The starting design is an 87-residue minibinder set against an acyl carrier protein from Lachnospiraceae. All structures and binding outcomes here come from modeling the two proteins together, not from measurement.

Target sequence: MCNLEKYDEIFVDVFSIEEKNLNENIVRGAVKDWDSLGHVKLITTIEDVFNIMFDTEDILEFDSYDKGKEILKKYNITV

Starting design: PKEKTKEETEKMVKETFEKFEKQLKELPEKSRKRAVKAFVLMYSLDLAKEAVSEEELKVALEFAMKEAQELYRKWFGEDFPFESLFQ

On the binder's first helix, Lys19, Phe20 and Gln23 gather around target Leu37. On its second, Phe39 covers target Ser36, Leu37 and Val40, while Leu41 meets target Leu60. The backbones of Met42 and Tyr43 and the side chain of Asp46 hydrogen-bond to target Ser36. Asp46 also forms a salt bridge with target Arg28, as Arg34 does with target Glu47.

Residues belong to the binder unless marked as the target's. Each trial builds on, and is compared with, the best design so far.

## Trial 1

What follows from changing phenylalanine 39 to leucine, leucine 41 to phenylalanine and tyrosine 43 to phenylalanine?

Prediction: A large loss in predicted affinity. Leu39 and Phe41 keep their predecessors' partners, but Phe43 loses the backbone hydrogen bond and most packing with target Ser36. A poorer fit there may contribute.

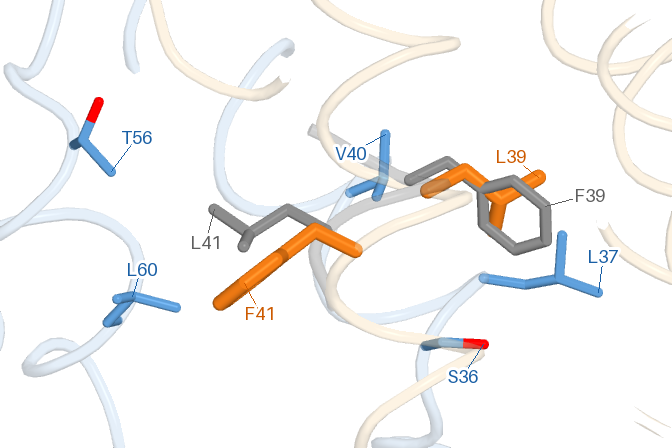
Phenylalanine 39 to leucine and leucine 41 to phenylalanine near target Ser36, Leu37, Val40 and Leu60, with old side chains gray, new ones orange and target residues blue. Dashes in these pictures mark polar contacts in a single prediction; a bond that most other predictions lack is treated as absent in the text.

## Trial 2

How does the design fare with threonine 9 to valine and leucine 27 to tyrosine?

Prediction: The pair is predicted to stabilize the complex and is carried forward. Loop residue Leu27 only grazed target Thr44, whereas Tyr27 lies against target Val40, Lys41 and Thr44 and hydrogen-bonds to the backbone of that lysine. Its longer reach is the likelier cause, since position 9 makes no lasting contact.

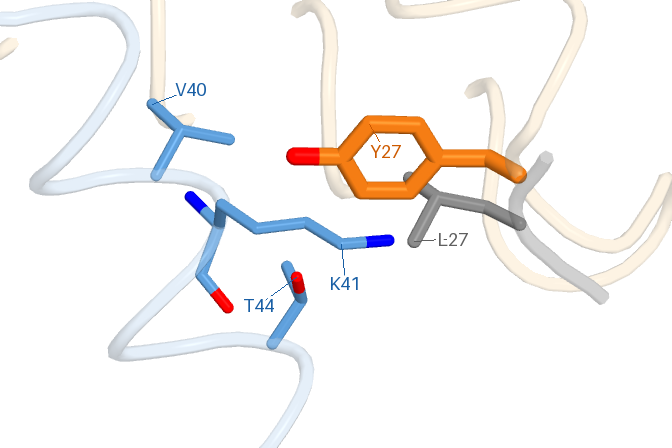
Leucine 27 to tyrosine beside target Val40, Lys41 and Thr44.

## Trial 3

What comes of lysine 19 to arginine, alanine 35 to tyrosine and leucine 41 to isoleucine?

Prediction: Predicted affinity is much lower. Arg19 and Ile41 keep the same partners. Tyr35, on the second helix, adds packing and a hydrogen bond to target Glu47, but Tyr27 loses hold of target Lys41. The new ring may crowd its neighbors.

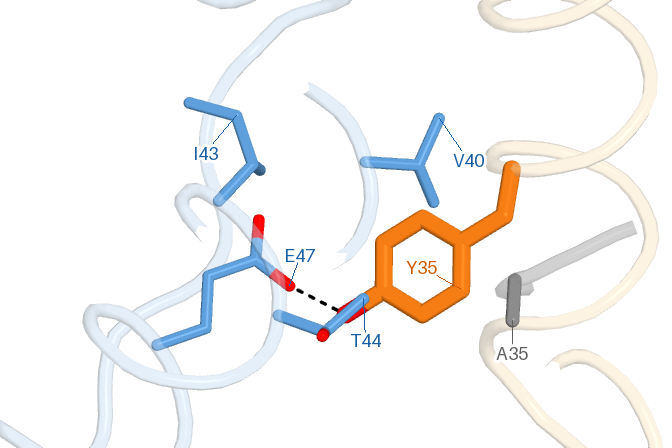
Alanine 35 to tyrosine beside target Val40, Ile43, Thr44 and Glu47.

## Trial 4

What is the effect of phenylalanine 39 to aspartate, leucine 45 to isoleucine and leucine 85 to isoleucine?

Prediction: These are predicted to destabilize the complex severely. The isoleucines change little, but Asp39 scarcely reaches target Leu37 and Val40, and Tyr43 and Asp46 lose their hydrogen bonds to target Ser36. A short, charged side chain probably suits this greasy patch poorly.

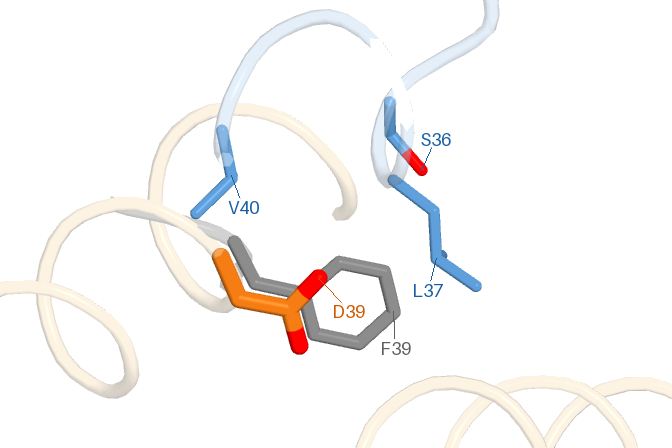
Phenylalanine 39 to aspartate near target Ser36, Leu37 and Val40.

## Trial 5

What happens with glutamate 29 to lysine, serine 31 to lysine and alanine 38 to isoleucine, all on the second helix?

Prediction: A predicted gain, and all three are kept. Lys31 forms a salt bridge with target Asp48, which serine only brushed. Ile38 extends beyond alanine's partner, target Val40, to target Ile43 and Ile59. Charge pairing and fuller hydrophobic packing could both help, while Lys29 finds no steady partner.

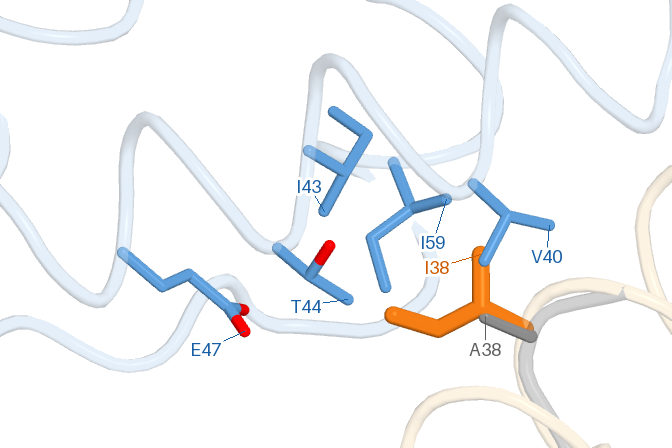
Alanine 38 to isoleucine among target Val40, Ile43, Thr44, Glu47 and Ile59.

## Trial 6

How do lysine 19 to methionine, phenylalanine 20 to tryptophan and tyrosine 43 to phenylalanine affect binding?

Prediction: Predicted affinity falls sharply. Met19 stays peripheral. Despite its size, Trp20 loses phenylalanine's contact with target Val40, and Gln23 separates from target Leu37, suggesting a poorly seated first helix. Phe43 again draws away from target Ser36.

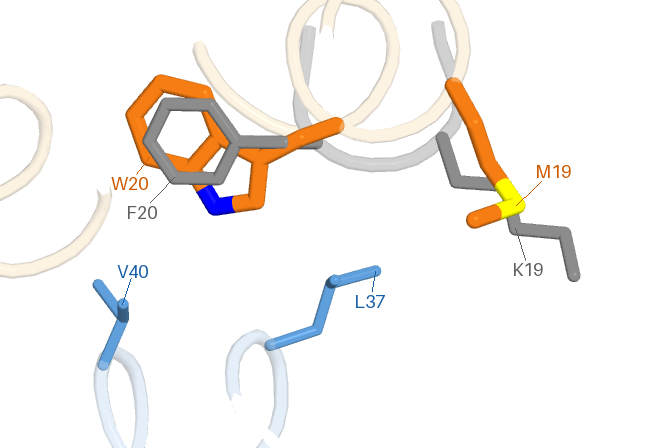
Phenylalanine 20 to tryptophan and lysine 19 to methionine near target Leu37 and Val40.

## Trial 7

What results from lysine 31 to glutamate, phenylalanine 39 to tyrosine and aspartate 46 to serine?

Prediction: The set is predicted to destabilize the complex. Tyr39 packs as phenylalanine did, so charge is the likelier explanation. Glu31 puts a negative charge beside target Asp48, and Ser46 gives up aspartate's bonds to target Arg28 and Ser36.

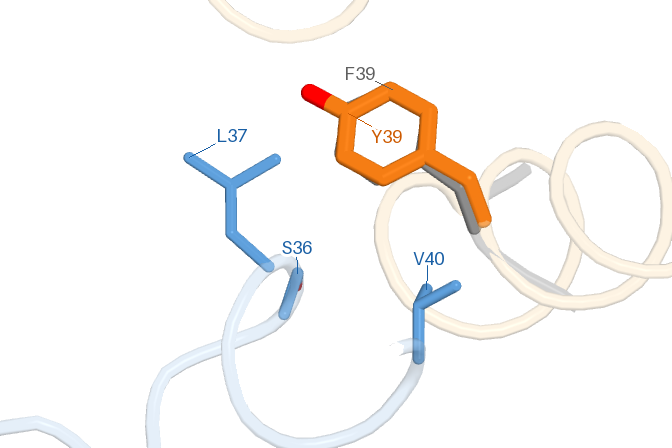
Phenylalanine 39 to tyrosine beside target Ser36, Leu37 and Val40.

## Trial 8

Where do tyrosine 27 to glutamate and phenylalanine 39 to methionine leave the design?

Prediction: Predicted affinity is about the same, and neither is adopted. Glu27 abandons tyrosine's contacts, while flexible, nonpolar Met39 holds target Ser36 and Val40 but not Leu37. New contacts, Gln23 with target Lys41 and Lys31 with target Thr44, may compensate.

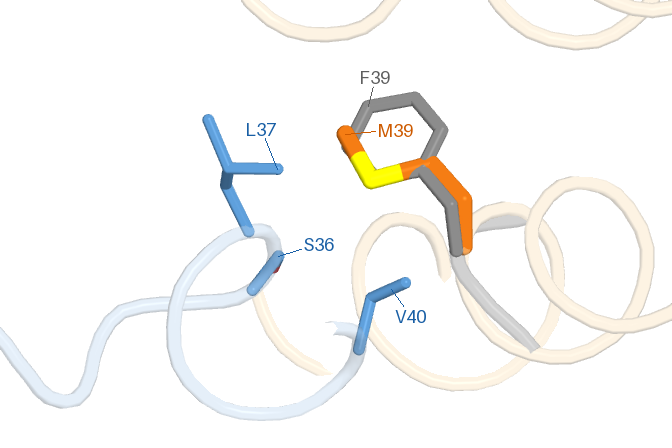
Phenylalanine 39 to methionine beside target Ser36, Leu37 and Val40.

## Trial 9

What do glutamine 23 to tyrosine, lysine 31 to arginine and aspartate 46 to serine do together?

Prediction: They bring a predicted loss. Tyr23 trades target Leu37 for target Lys41 and Thr44. Arg31 preserves the salt bridge and adds a hydrogen bond to target Asn51. Ser46 again cannot pair with target Arg28, a plausible cost shared with trial 7.

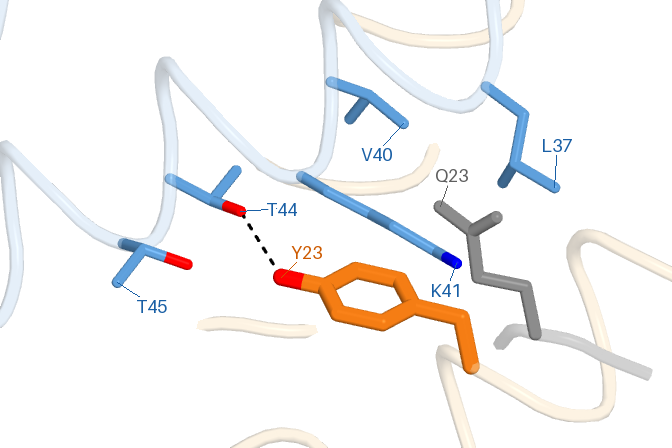
Glutamine 23 to tyrosine near target Leu37, Val40, Lys41, Thr44 and Thr45.

## Trial 10

How does binding respond to lysine 2 to arginine, glutamine 23 to methionine and lysine 37 to phenylalanine?

Prediction: Predicted affinity is higher, making this the best design so far. Met23 exchanges glutamine's hydrogen bond to the backbone of target Leu37 for packing across target Leu37, Val40 and Lys41, and Tyr27 moves its hydrogen bond to target Thr44. Broader nonpolar coverage seems the likeliest reason, as Arg2 has no steady contact and Phe37 only skims target Thr56.

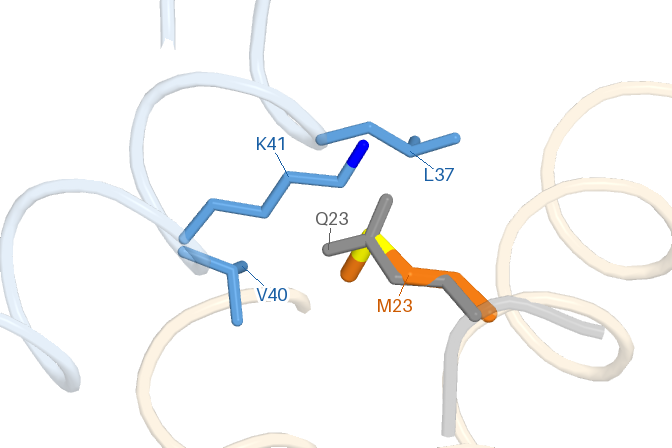
Glutamine 23 to methionine beside target Leu37, Val40 and Lys41.

## Trial 11

What follows from alanine 35 to isoleucine, phenylalanine 39 to tyrosine and methionine 42 to proline?

Prediction: A steep predicted loss. Ile35 gains packing on target Val40 and Tyr39 keeps its partners, but Pro42 loses methionine's reach to target Ile59 and Leu60. Lacking a backbone hydrogen donor, proline may also distort the second helix.

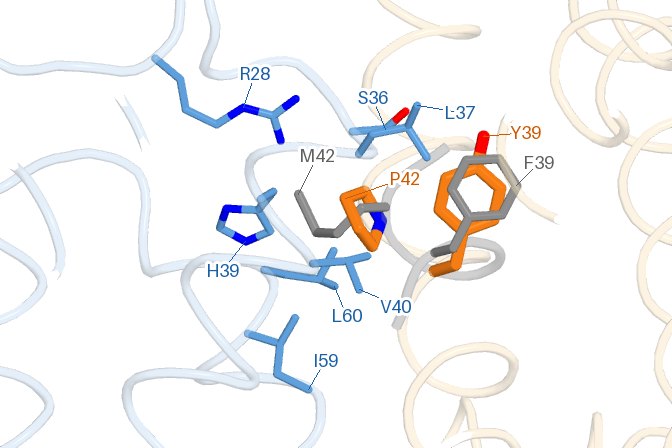
Methionine 42 to proline and phenylalanine 39 to tyrosine near target Ser36, His39, Val40, Ile59 and Leu60.

## Trial 12

What is the effect of phenylalanine 20 to tryptophan with tyrosine 27 to phenylalanine?

Prediction: The pair is predicted to destabilize the complex greatly. Phe27 packs more widely than tyrosine but cannot hydrogen-bond to target Thr44. Trp20 barely reaches target Leu37, and Met23 loses target Val40 and Lys41. As in trial 6, tryptophan may be too bulky here.

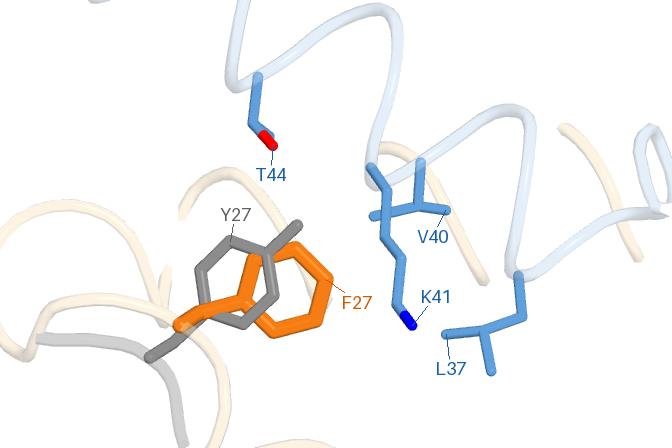
Tyrosine 27 to phenylalanine beside target Leu37, Val40, Lys41 and Thr44.

## Trial 13

How does the design fare with isoleucine 38 to tyrosine and phenylalanine 39 to tryptophan?

Prediction: Predicted affinity is far lower. Both rings keep the old partners and add hydrogen bonds, Tyr38 to target Glu47 and Trp39 to target Ser36. Yet Phe20 and Met23 come off target Val40, so the extra bulk may wedge the surfaces apart.

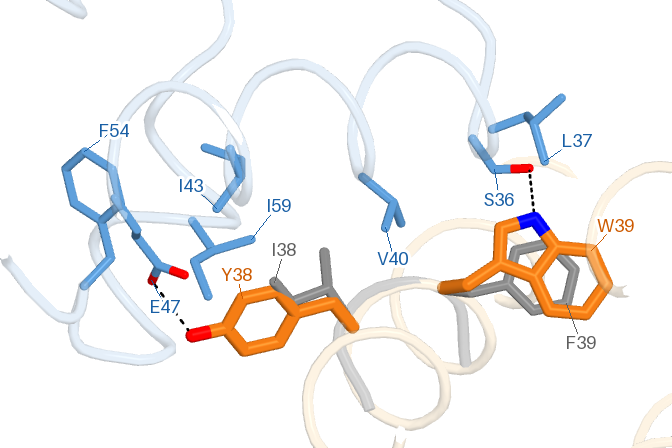
Isoleucine 38 to tyrosine and phenylalanine 39 to tryptophan near target Ser36, Val40, Ile43 and Glu47.

## Trial 14

What comes of threonine 16 to isoleucine, phenylalanine 39 to methionine and glutamine 87 to asparagine?

Prediction: Predicted affinity is essentially unchanged, and the best design so far stands. Met39 still covers target Leu37 and Val40, while terminal Asn87 gives up only a glancing contact. Ile16 settles against target Leu37, perhaps offsetting lost Met23 packing and Tyr43's lost backbone hydrogen bond.

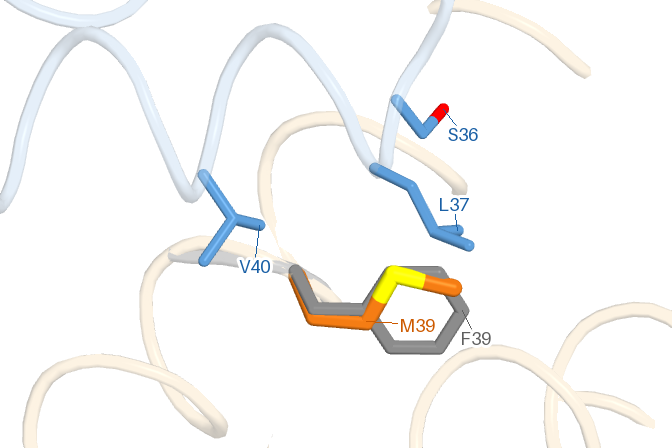
Phenylalanine 39 to methionine near target Ser36, Leu37 and Val40.

## Trial 15

What happens with tyrosine 27 to lysine and arginine 34 to isoleucine?

Prediction: A large predicted loss. Lys27 leaves target Thr44 to pair with target Asp48. Short, uncharged Ile34 loses arginine's salt bridge to target Glu47 and hydrogen bond to the backbone of target Phe54. The binder shifts position, suggesting that Arg34 helps anchor it.

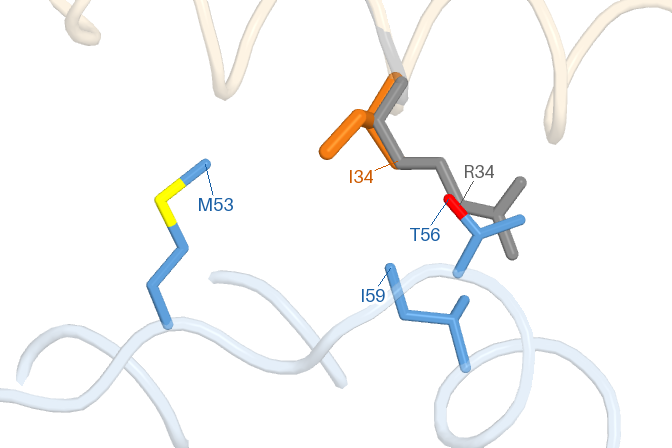
Arginine 34 to isoleucine near target Met53, Thr56 and Ile59, with the old binder superimposed on the new pose.

## Trial 16

What results from lysine 19 to methionine, phenylalanine 39 to methionine and aspartate 46 to tyrosine?

Prediction: Predicted affinity drops heavily. Met19 and Met39 both lose target Leu37, and Tyr46 replaces aspartate's bonds to target Arg28 and Ser36 with no lasting contact. Since Met39 was tolerated in trials 8 and 14, suspicion falls on the other substitutions, especially the lost acid.

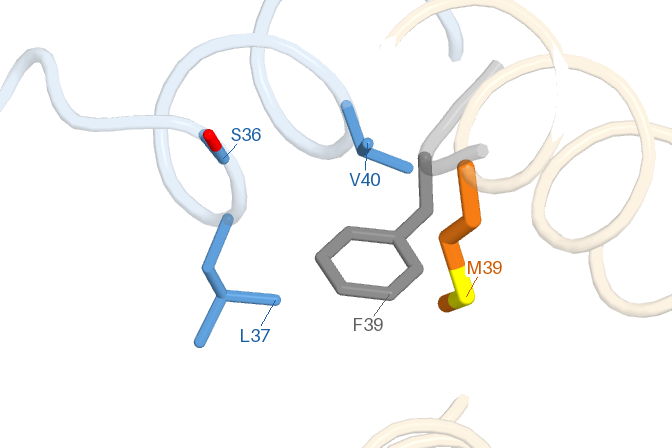
Phenylalanine 39 to methionine, shown with target Ser36, Leu37 and Val40.

## Trial 17

How do tyrosine 27 to glutamate, isoleucine 38 to threonine and leucine 45 to isoleucine affect binding?

Prediction: They are predicted to destabilize the complex strongly. Glu27 gains a salt bridge with target Lys41, but smaller, polar Thr38 loses target Ile43, and Ile45 retreats from target Leu60. Thinner hydrophobic packing on the second helix probably outweighs the new charge pair.

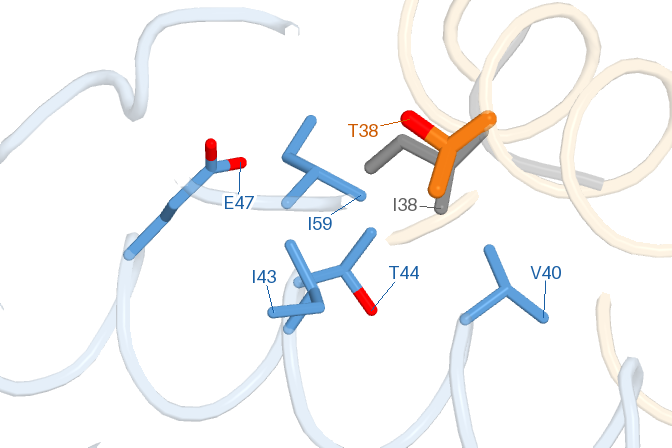
Isoleucine 38 to threonine among target Val40, Ile43, Thr44, Glu47 and Ile59.

## What the target wants

The best design overall comes from trial 10 and carries the substitutions of trials 2, 5 and 10. Its interface is modeled with confidence, and its predicted affinity is far higher than the starting design's.

Final design: PREKTKEEVEKMVKETFEKFEKMLKEYPKKKRKRAVFIFVLMYSLDLAKEAVSEEELKVALEFAMKEAQELYRKWFGEDFPFESLFQ

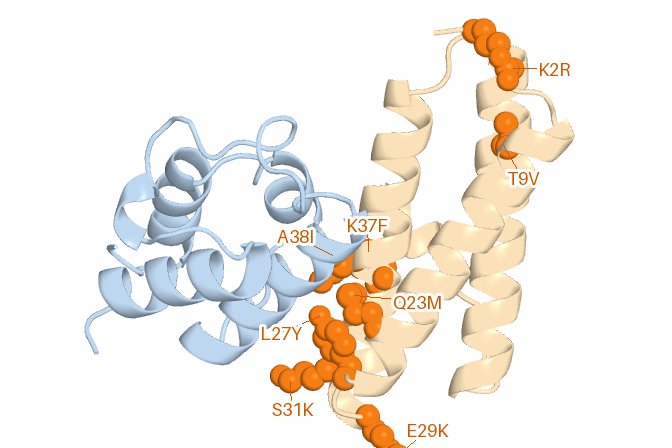
The final complex, with the target pale blue, the binder pale orange and side chains that differ from the start as orange spheres.

Because substitutions came in groups, individual preferences are inferred. The predictions favor close-fitting nonpolar side chains over target Leu37, Val40, Ile43, Ile59 and Leu60: phenylalanine at binder positions 20 and 39, methionine at 23 and 42, isoleucine at 38 and leucine at 41 and 45. Methionine can be tolerated at 39. Tyrosine suits position 27, though it is not indispensable, and is favored over phenylalanine at 43, beside target Ser36.

Around this core, the predictions favor complementary charges: Lys31 for target Asp48, Arg34 for target Glu47, and Asp46 for target Arg28 and the hydroxyl of target Ser36.

They argue against removing those charges, placing an acid at 31 or 39, putting proline at 42, shrinking 38, or adding bulk at 20, 35, 38 or 39, where a larger side chain tends to come with lost contacts nearby.